# Nanobody substitutions against a DUF7768 domain-containing protein

The target was a bacterial DUF7768 domain-containing protein.

Target sequence: MRKKVFICSPFRGDMEGNVRKAAAYSRMAVEEGHLPIAPHLLFPQFLNEGIEEERRLGIAMGMELLKGCDEVWVFGEATEGMAAEIAYATEQGKEIIFK

Starting nanobody, numbered sequentially along the chain: QVQLVESGGALVQPGGSLRLSCAASGFTDSILLTRWYRQAPGKEREWVAAIVYAGDVTTYEDSVKGRFTISRDDARNTVYLQMNSLKPEDTAVYYCAAVSSRDVGVTVTRNGAPHWGQGTQVTVSS

The two are predicted to dock like this:
Amino acid sequence: MRKKVFICSPFRGDMEGNVRKAAAYSRMAVEEGHLPIAPHLLFPQFLNEGIEEERRLGIAMGMELLKGCDEVWVFGEATEGMAAEIAYATEQGKEIIFK
Amino acid sequence: QVQLVESGGALVQPGGSLRLSCAASGFTDSILLTRWYRQAPGKEREWVAAIVYAGDVTTYEDSVKGRFTISRDDARNTVYLQMNSLKPEDTAVYYCAAVSSRDVGVTVTRNGAPHWGQGTQVTVSS
Repeated sequence: MRKKVFICSPFRGDMEGNVRKAAAYSRMAVEEGHLPIAPHLLFPQFLNEGIEEERRLGIAMGMELLKGCDEVWVFGEATEGMAAEIAYATEQGKEIIFK
Repeated sequence: QVQLVESGGALVQPGGSLRLSCAASGFTDSILLTRWYRQAPGKEREWVAAIVYAGDVTTYEDSVKGRFTISRDDARNTVYLQMNSLKPEDTAVYYCAAVSSRDVGVTVTRNGAPHWGQGTQVTVSS
């Protein structure tokens, strides 16, 4: 089975630019033979970031996906959201690669 | 040129407290993450606690939650591990490890990191 890789990268701020970057990062994982998991490419299709309850749900579901991953790839400067993901990855014993 | 120096290890009785320090030098850029690890004789090195500098987000291994607290002093470029209610099973050499914004391709694992100090011995014994 393919190694599952959680894509940890910025989302808020320049959302269009950050989505394009996240897609490129996910492609990088595919090119290395891995299965990329990028919640910030998926969840905005059906969750509204501007609704606090939905933002919290997206964060919680993202952590559930991270728990199922083999490793975490960190791109760019850590935001507060990324910091939470890195801390959780540490708690779950995941290998973390800073790209 | 990057250097991490642990200090504060000592012999203490069960129930005692210690504060470990991890002083970083030679970093010309921002530190992103500092972790504490420990290694008991004959065992693999294990992760204990971490602080992610963006937002000062902390996390702990289950057996130390509520007893250990990681913190940092940005002005002194030092991370602390406050260890309370120490138990004999906390006996180990404690190491810190750090990742900076200029470390490219760096991998951090449960029992491995790219930059280590020499460690400081903590012994909990009656």

All structures and substitution effects came from computation, and none was measured experimentally.

## Leu33Tyr + Arg110Ala

Predicted affinity decreased sharply with the nanobody substitutions Leu33Tyr + Arg110Ala. In the starting design, Leu33 of CDR1 rested against target Phe98, while Arg110 of CDR3 only grazed target Gln92 and Gly93. The mutant could not be placed reliably on the target, and neither substitution could be blamed individually.

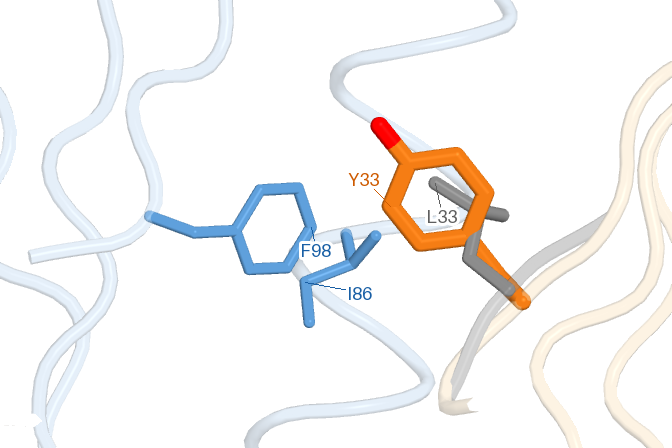
Leu33Tyr overlaid on the earlier pose beside target Ile86 and Phe98, with the old side chain gray, the new one orange and target residues blue. Throughout, dashed lines are the polar contacts of just the one model drawn; the text goes by what most predictions agree on, which may be fewer bonds.

## Asp103Phe

Asp103Phe was predicted to be strongly deleterious in the starting design. This CDR3 aspartate had made only marginal contact with target Phe98. The mutant had no dependable binding geometry, so contacts did not explain the loss, and the starting design was retained.

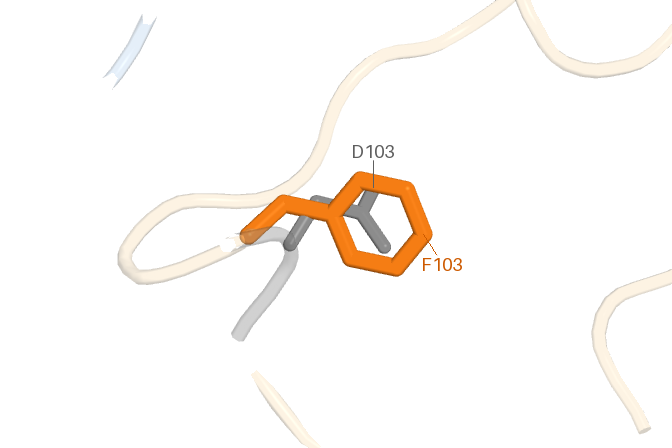
Asp103Phe, with no target residue near enough to be drawn.

## Ala54Val

Computed binding went up with Ala54Val. In CDR2, alanine had reached only target Ala78, whereas valine also met Thr79, Glu80 and Ala83, where a loop entered a helix. The branched side chain probably covered this junction more fully. Elsewhere, nanobody Val57 eased away from target Ala83, and nanobody Val108 shifted its packing from target Phe98 to Ile96. This mutant became the best design so far.

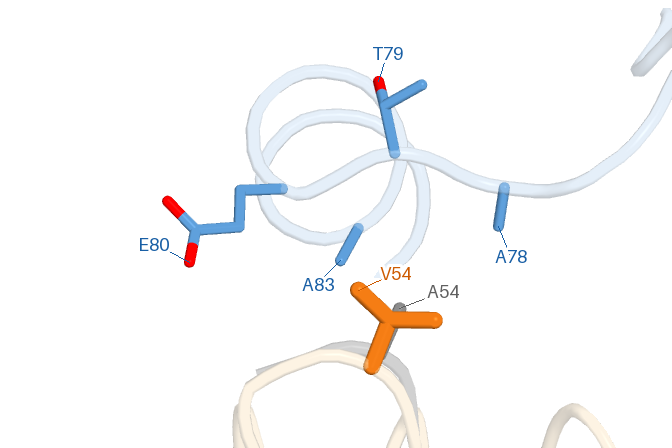
Ala54Val with target Ala78, Thr79, Glu80 and Ala83.

## Val57Phe

Added to the Ala54Val design, Val57Phe was predicted to be roughly neutral. The CDR2 valine had skimmed target Ala83 and Ala87, while the phenylalanine lay against Glu80, Ala83 and Ala84 on that helix. The added contact brought no clear benefit, and valine was kept.

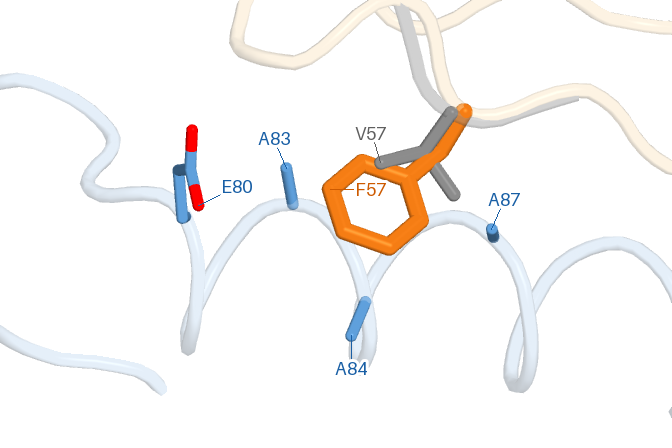
Val57Phe with target Glu80, Ala83, Ala84 and Ala87.

## Val54Ala + Val104Pro

Predicted binding was reduced by Val54Ala + Val104Pro. Restoring alanine gave up the contacts with target Thr79, Glu80 and Ala83, and the salt bridge from nanobody Lys65 to target Glu91 also disappeared. In CDR3, proline brushed target Phe98 much as valine had. The reversion was a plausible cause, given the earlier result at position 54, although proline may have contributed.

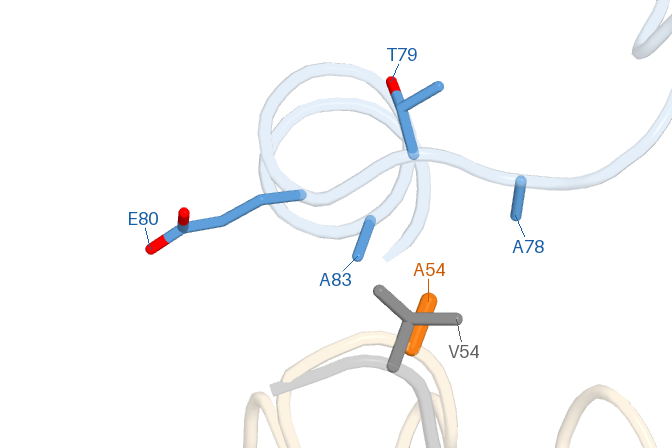
Val54Ala with target Ala78, Thr79, Glu80 and Ala83.

## Val99Met + Val106Ile

The CDR3 pair Val99Met + Val106Ile was predicted to destabilize the complex substantially. Methionine preserved the packing against target Phe98. Val106, however, had formed a main-chain hydrogen bond with that residue, and isoleucine lost it, lying only loosely along target Ile96 to Phe98. Disturbed pairing with this strand probably outweighed the contacts gained elsewhere, though either substitution could have caused it.

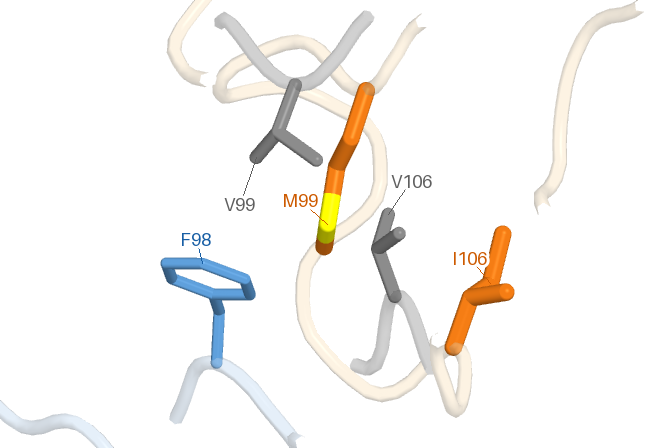
Val99Met + Val106Ile with target Phe98.

## Val108His

With Val108His, computed binding went down steeply. The CDR3 valine had both packed against target Ile96 and hydrogen-bonded to it, backbone to backbone. Histidine did neither and made only a glancing contact with target Glu95. Neighboring nanobody Thr107 also lost its packing on target Ile97, suggesting that this stretch of CDR3 had slipped from the strand.

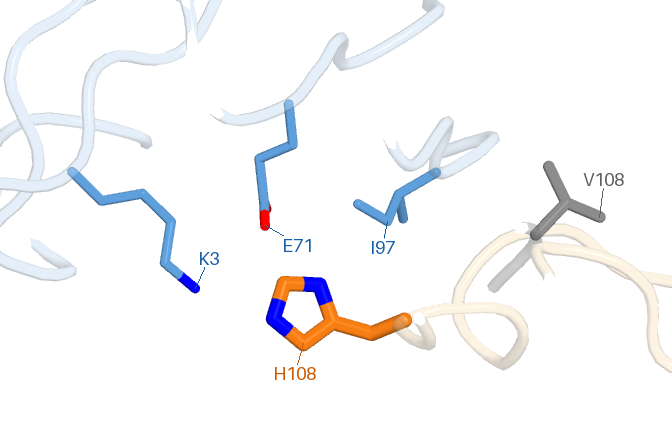
Val108His with target Lys3, Glu71 and Ile97, the earlier nanobody overlaid on the new pose.

## Val108Tyr

Val108Tyr greatly decreased predicted affinity. No trustworthy complex emerged, leaving the fate of the valine's contacts with target Ile96 unknown. Together with the histidine result, this suggested that the site suited a compact aliphatic side chain better than a bulky, partly polar ring.

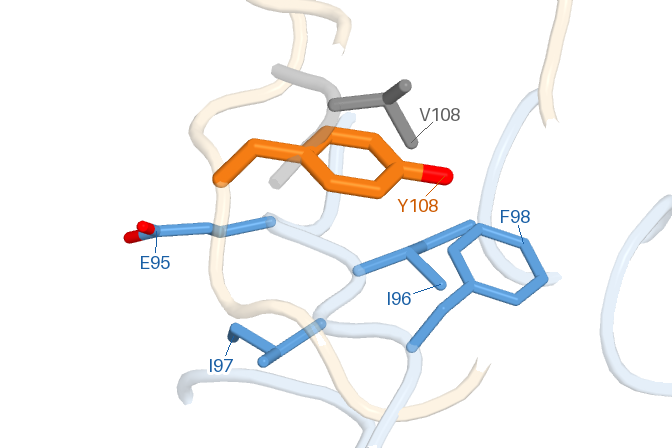
Val108Tyr overlaid on the earlier pose, with target Glu95, Ile96, Ile97 and Phe98.

## Val54Ser

Predicted binding was much reduced by Val54Ser. Serine stayed against target Ala78 and added a hydrogen bond to its backbone, but lost the valine's contacts with target Thr79, Glu80 and Ala83. A hydroxyl must give up water to enter an interface, and the new bond apparently could not repay both that cost and the missing packing.

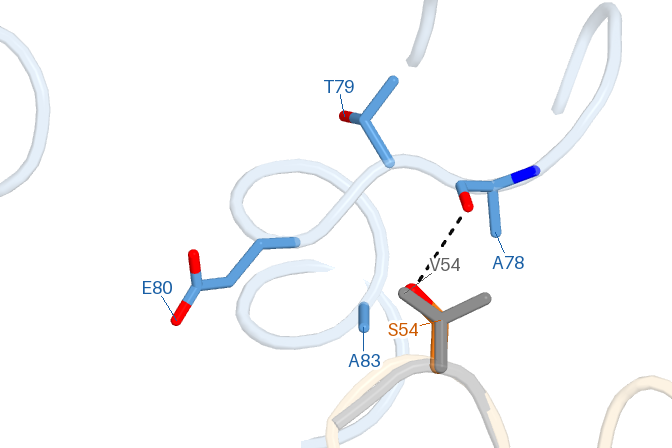
Val54Ser with target Ala78, Thr79, Glu80 and Ala83.

## Val99Ile + Val106Arg

Val99Ile + Val106Arg was predicted to be highly deleterious. Both valines had engaged target Phe98, Val99 through packing and Val106 through a backbone hydrogen bond. The mutant's placement was too uncertain to show what became of either interaction.

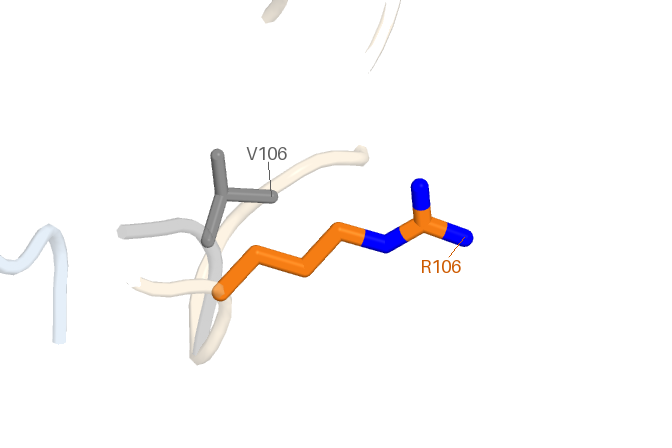
Val106Arg in the double mutant, with no target residue close enough to be drawn.

## Val106Arg

On its own, Val106Arg also caused a large decrease in predicted affinity. The backbone bond to target Phe98 was lost, and arginine merely grazed target Ile97 and Phe98. Nanobody Val108 stopped packing on target Ile96, and nanobody Asp62 came near the like-charged target Glu91. Arginine was therefore enough to do harm without Val99Ile, probably by upsetting the strand pairing.

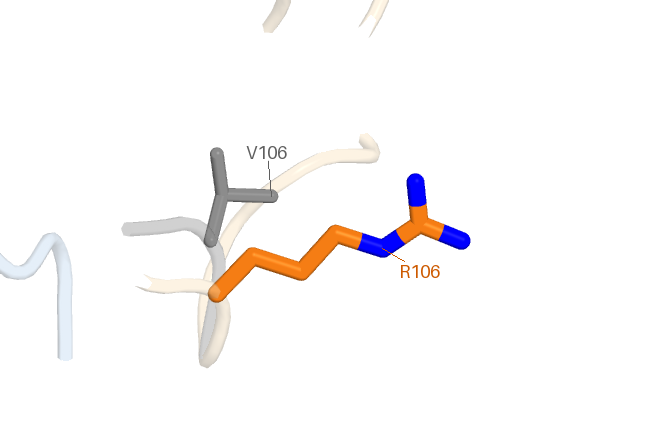
Val106Arg alone, with no target residue within drawing range.

## Thr107Phe

Computed binding went far down with Thr107Phe. Threonine had sat against target Glu95 and Ile97, between two CDR3 residues that hydrogen-bonded to the target backbone. Its small, branched side chain is well suited to extended chains, and a phenyl ring may not have fitted, but no reliable complex was available to confirm this.

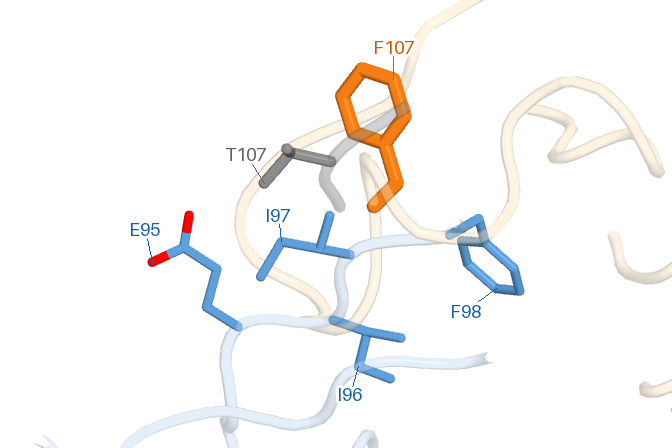
Thr107Phe overlaid on the earlier pose, with target Glu95, Ile96, Ile97 and Phe98.

## Thr107Met + Arg110Thr

Thr107Met + Arg110Thr was predicted to destabilize the complex severely. Thr107 had packed against target Glu95 and Ile97, whereas Arg110 had scarcely reached target Gly93. The mutant's binding mode was unresolved. The result was consistent with a preference for threonine at position 107, although the two substitutions were not separated.

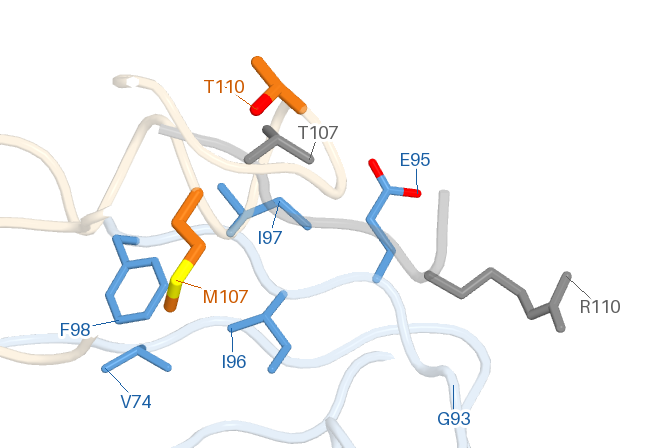
Thr107Met + Arg110Thr overlaid on the earlier pose, with target Val74, Gly93 and Glu95 to Phe98.

## Val104Tyr + Thr109Arg

Predicted affinity decreased with Val104Tyr + Thr109Arg in CDR3. Tyrosine exchanged the valine's faint contact with target Phe98 for packing on Lys99. Arginine kept the threonine's contact with target Glu95 and added a salt bridge to it. These apparent gains did not explain the outcome, and the Ala54Val mutant remained the best design so far.

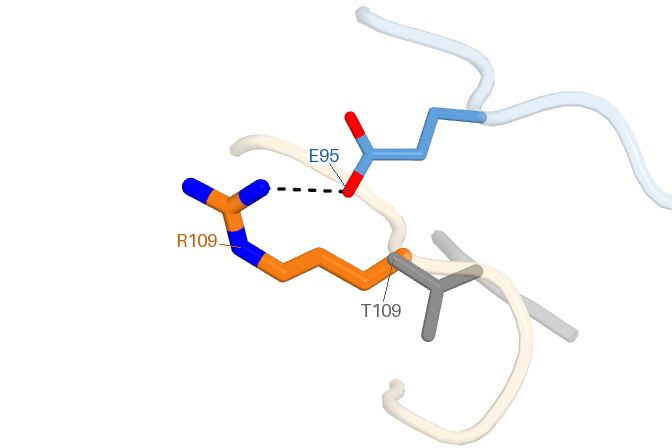
Thr109Arg with target Glu95.

## Val104Asn

Val104Asn was predicted to be beneficial. Valine had only brushed target Phe98, and asparagine made no persistent target contact, although nanobody Leu32 now packed against Phe98. That contact had also appeared in poorer mutants, so it was not a sufficient explanation. Asparagine may have better suited the solvent exposure or shape of the loop. It was carried forward with Ala54Val.

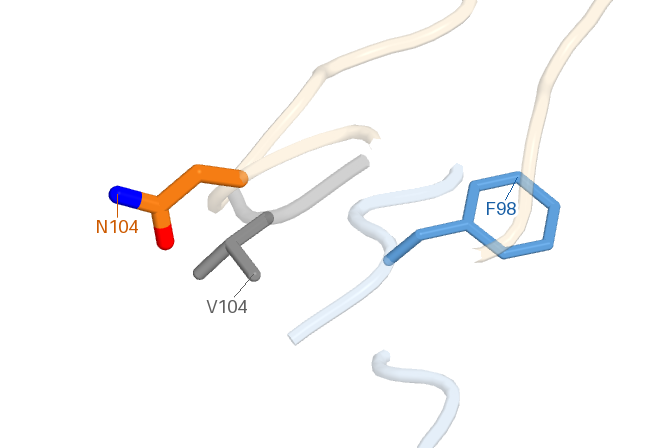
Val104Asn with target Phe98.

## Arg35Leu

Predicted binding was improved by Arg35Leu. The CDR1 arginine had packed against and hydrogen-bonded to Thr90 on the target helix, which leucine hardly reached. Nanobody Thr107 also lost its packing on target Ile97. The contacts thus did not account for the gain, though leucine may have avoided the cost of partly burying a charge. The substitution joined the best design so far.

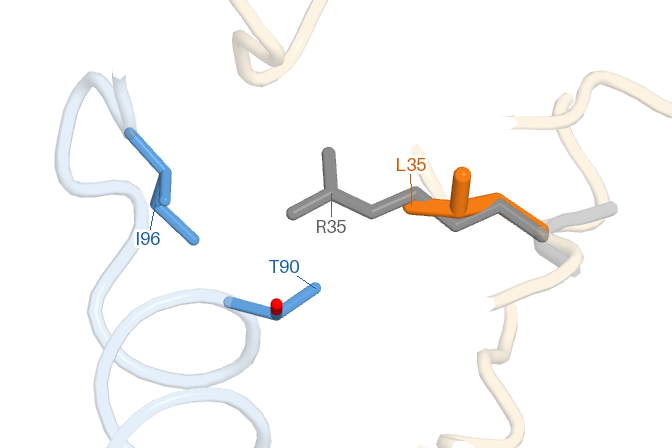
Arg35Leu with target Thr90 and Ile96.

## Asp103Phe + Arg110Ser

Asp103Phe + Arg110Ser was predicted to stabilize the complex, and both substitutions were kept. Aspartate had lacked any lasting target contact, whereas phenylalanine settled against target Val74, Phe98 and Lys99, a largely nonpolar surface suited to a ring. Serine touched target Gly93 more lightly than arginine had, and nanobody Leu32 gained contact with target Ala78.

The aromatic packing was a plausible source of the gain, but it was not isolated. Asp103Phe alone had been strongly deleterious in the starting design, so its predicted effect seemed to depend on Arg110Ser, the previously retained substitutions, or both.

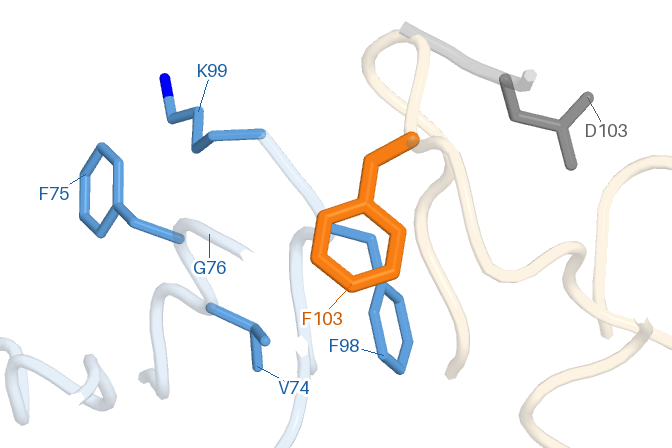
Asp103Phe with target Val74, Phe75, Gly76, Phe98 and Lys99, the earlier nanobody overlaid on the new pose.

## Gly105Leu + Val106Trp

Gly105Leu + Val106Trp reduced predicted binding drastically. Both original CDR3 residues had hydrogen-bonded through their backbones to that of target Phe98, and the mutant yielded no credible placement. Bulky side chains, or the loss of glycine's flexibility, may have prevented this close approach. Neither substitution was kept.

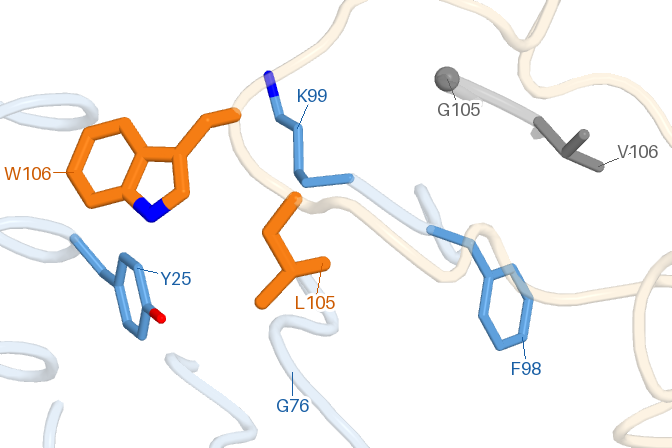
Gly105Leu + Val106Trp overlaid on the earlier pose, with target Tyr25, Gly76, Phe98 and Lys99.

## Phe103Tyr

Predicted binding was essentially unchanged by Phe103Tyr. Tyrosine preserved the packing against target Val74, Phe98 and Lys99 and added a hydrogen bond to the backbone of target Gly76. That bond may simply have offset the cost of stripping water from the hydroxyl. Phenylalanine was retained.

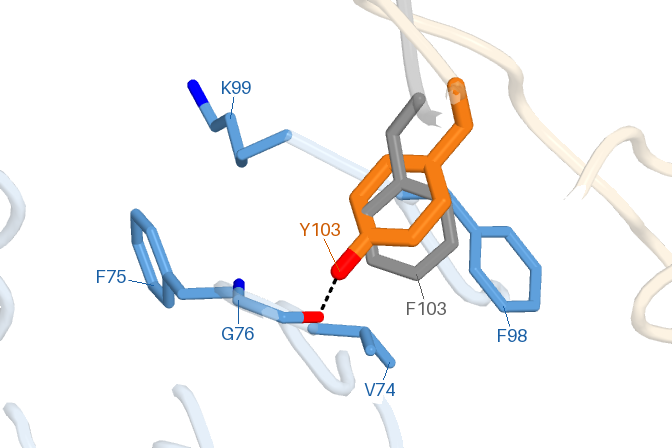
Phe103Tyr with target Val74, Phe75, Gly76, Phe98 and Lys99.

## Arg35Leu + Ala54Val + Asp103Phe + Val104Asn + Arg110Ser

The best design overall combined these five substitutions. Its predicted binding was greatly improved over that of the starting nanobody, and its interface was modelled with confidence.

Final sequence: QVQLVESGGALVQPGGSLRLSCAASGFTDSILLTLWYRQAPGKEREWVAAIVYVGDVTTYEDSVKGRFTISRDDARNTVYLQMNSLKPEDTAVYYCAAVSSRFNGVTVTSNGAPHWGQGTQVTVSS

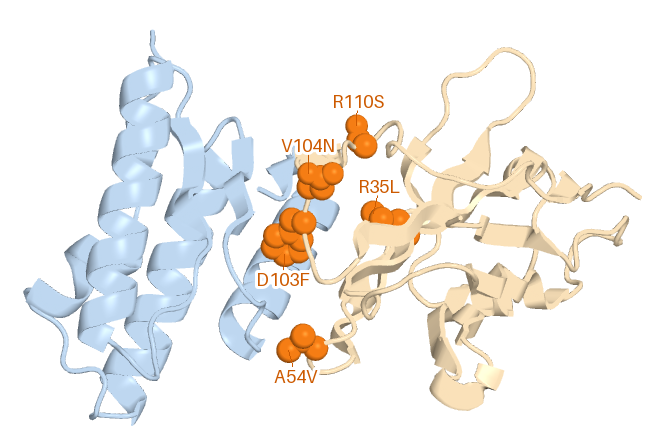
The final complex, with the target pale blue, the nanobody pale orange and side chains that differ from the start as orange spheres.

## What the predictions favored

The predictions favored a CDR3 that paired with the target's last strand, with backbone hydrogen bonds from nanobody Gly105 and Val106 to target Phe98 and from nanobody Val108 to target Ile96. Glycine at 105, valine at 106 and 108, and threonine at 107 were best left alone, since every mutant that enlarged one of them had far lower predicted affinity.

Around target Phe98, the preferred design placed the nonpolar nanobody residues Leu32, Leu33, Val99 and Phe103. Phenylalanine and tyrosine served about equally at 103, but a ring was favored there only in the later background. That background included a small polar residue at 104 and uncharged replacements for the arginines at 35 and 110.

Along the target helix and its preceding loop, valine at nanobody position 54 was preferred to alanine or serine. Nanobody Val52 and Trp47 supplied further packing, while nanobody Thr59 and Lys65 met target Glu91 with a hydrogen bond and a salt bridge. The predictions argued against trading this packing or the strand pairing for extra polar contacts: mutants with a new hydrogen bond at 54 or 103, or a new salt bridge at 109, did not improve computed binding.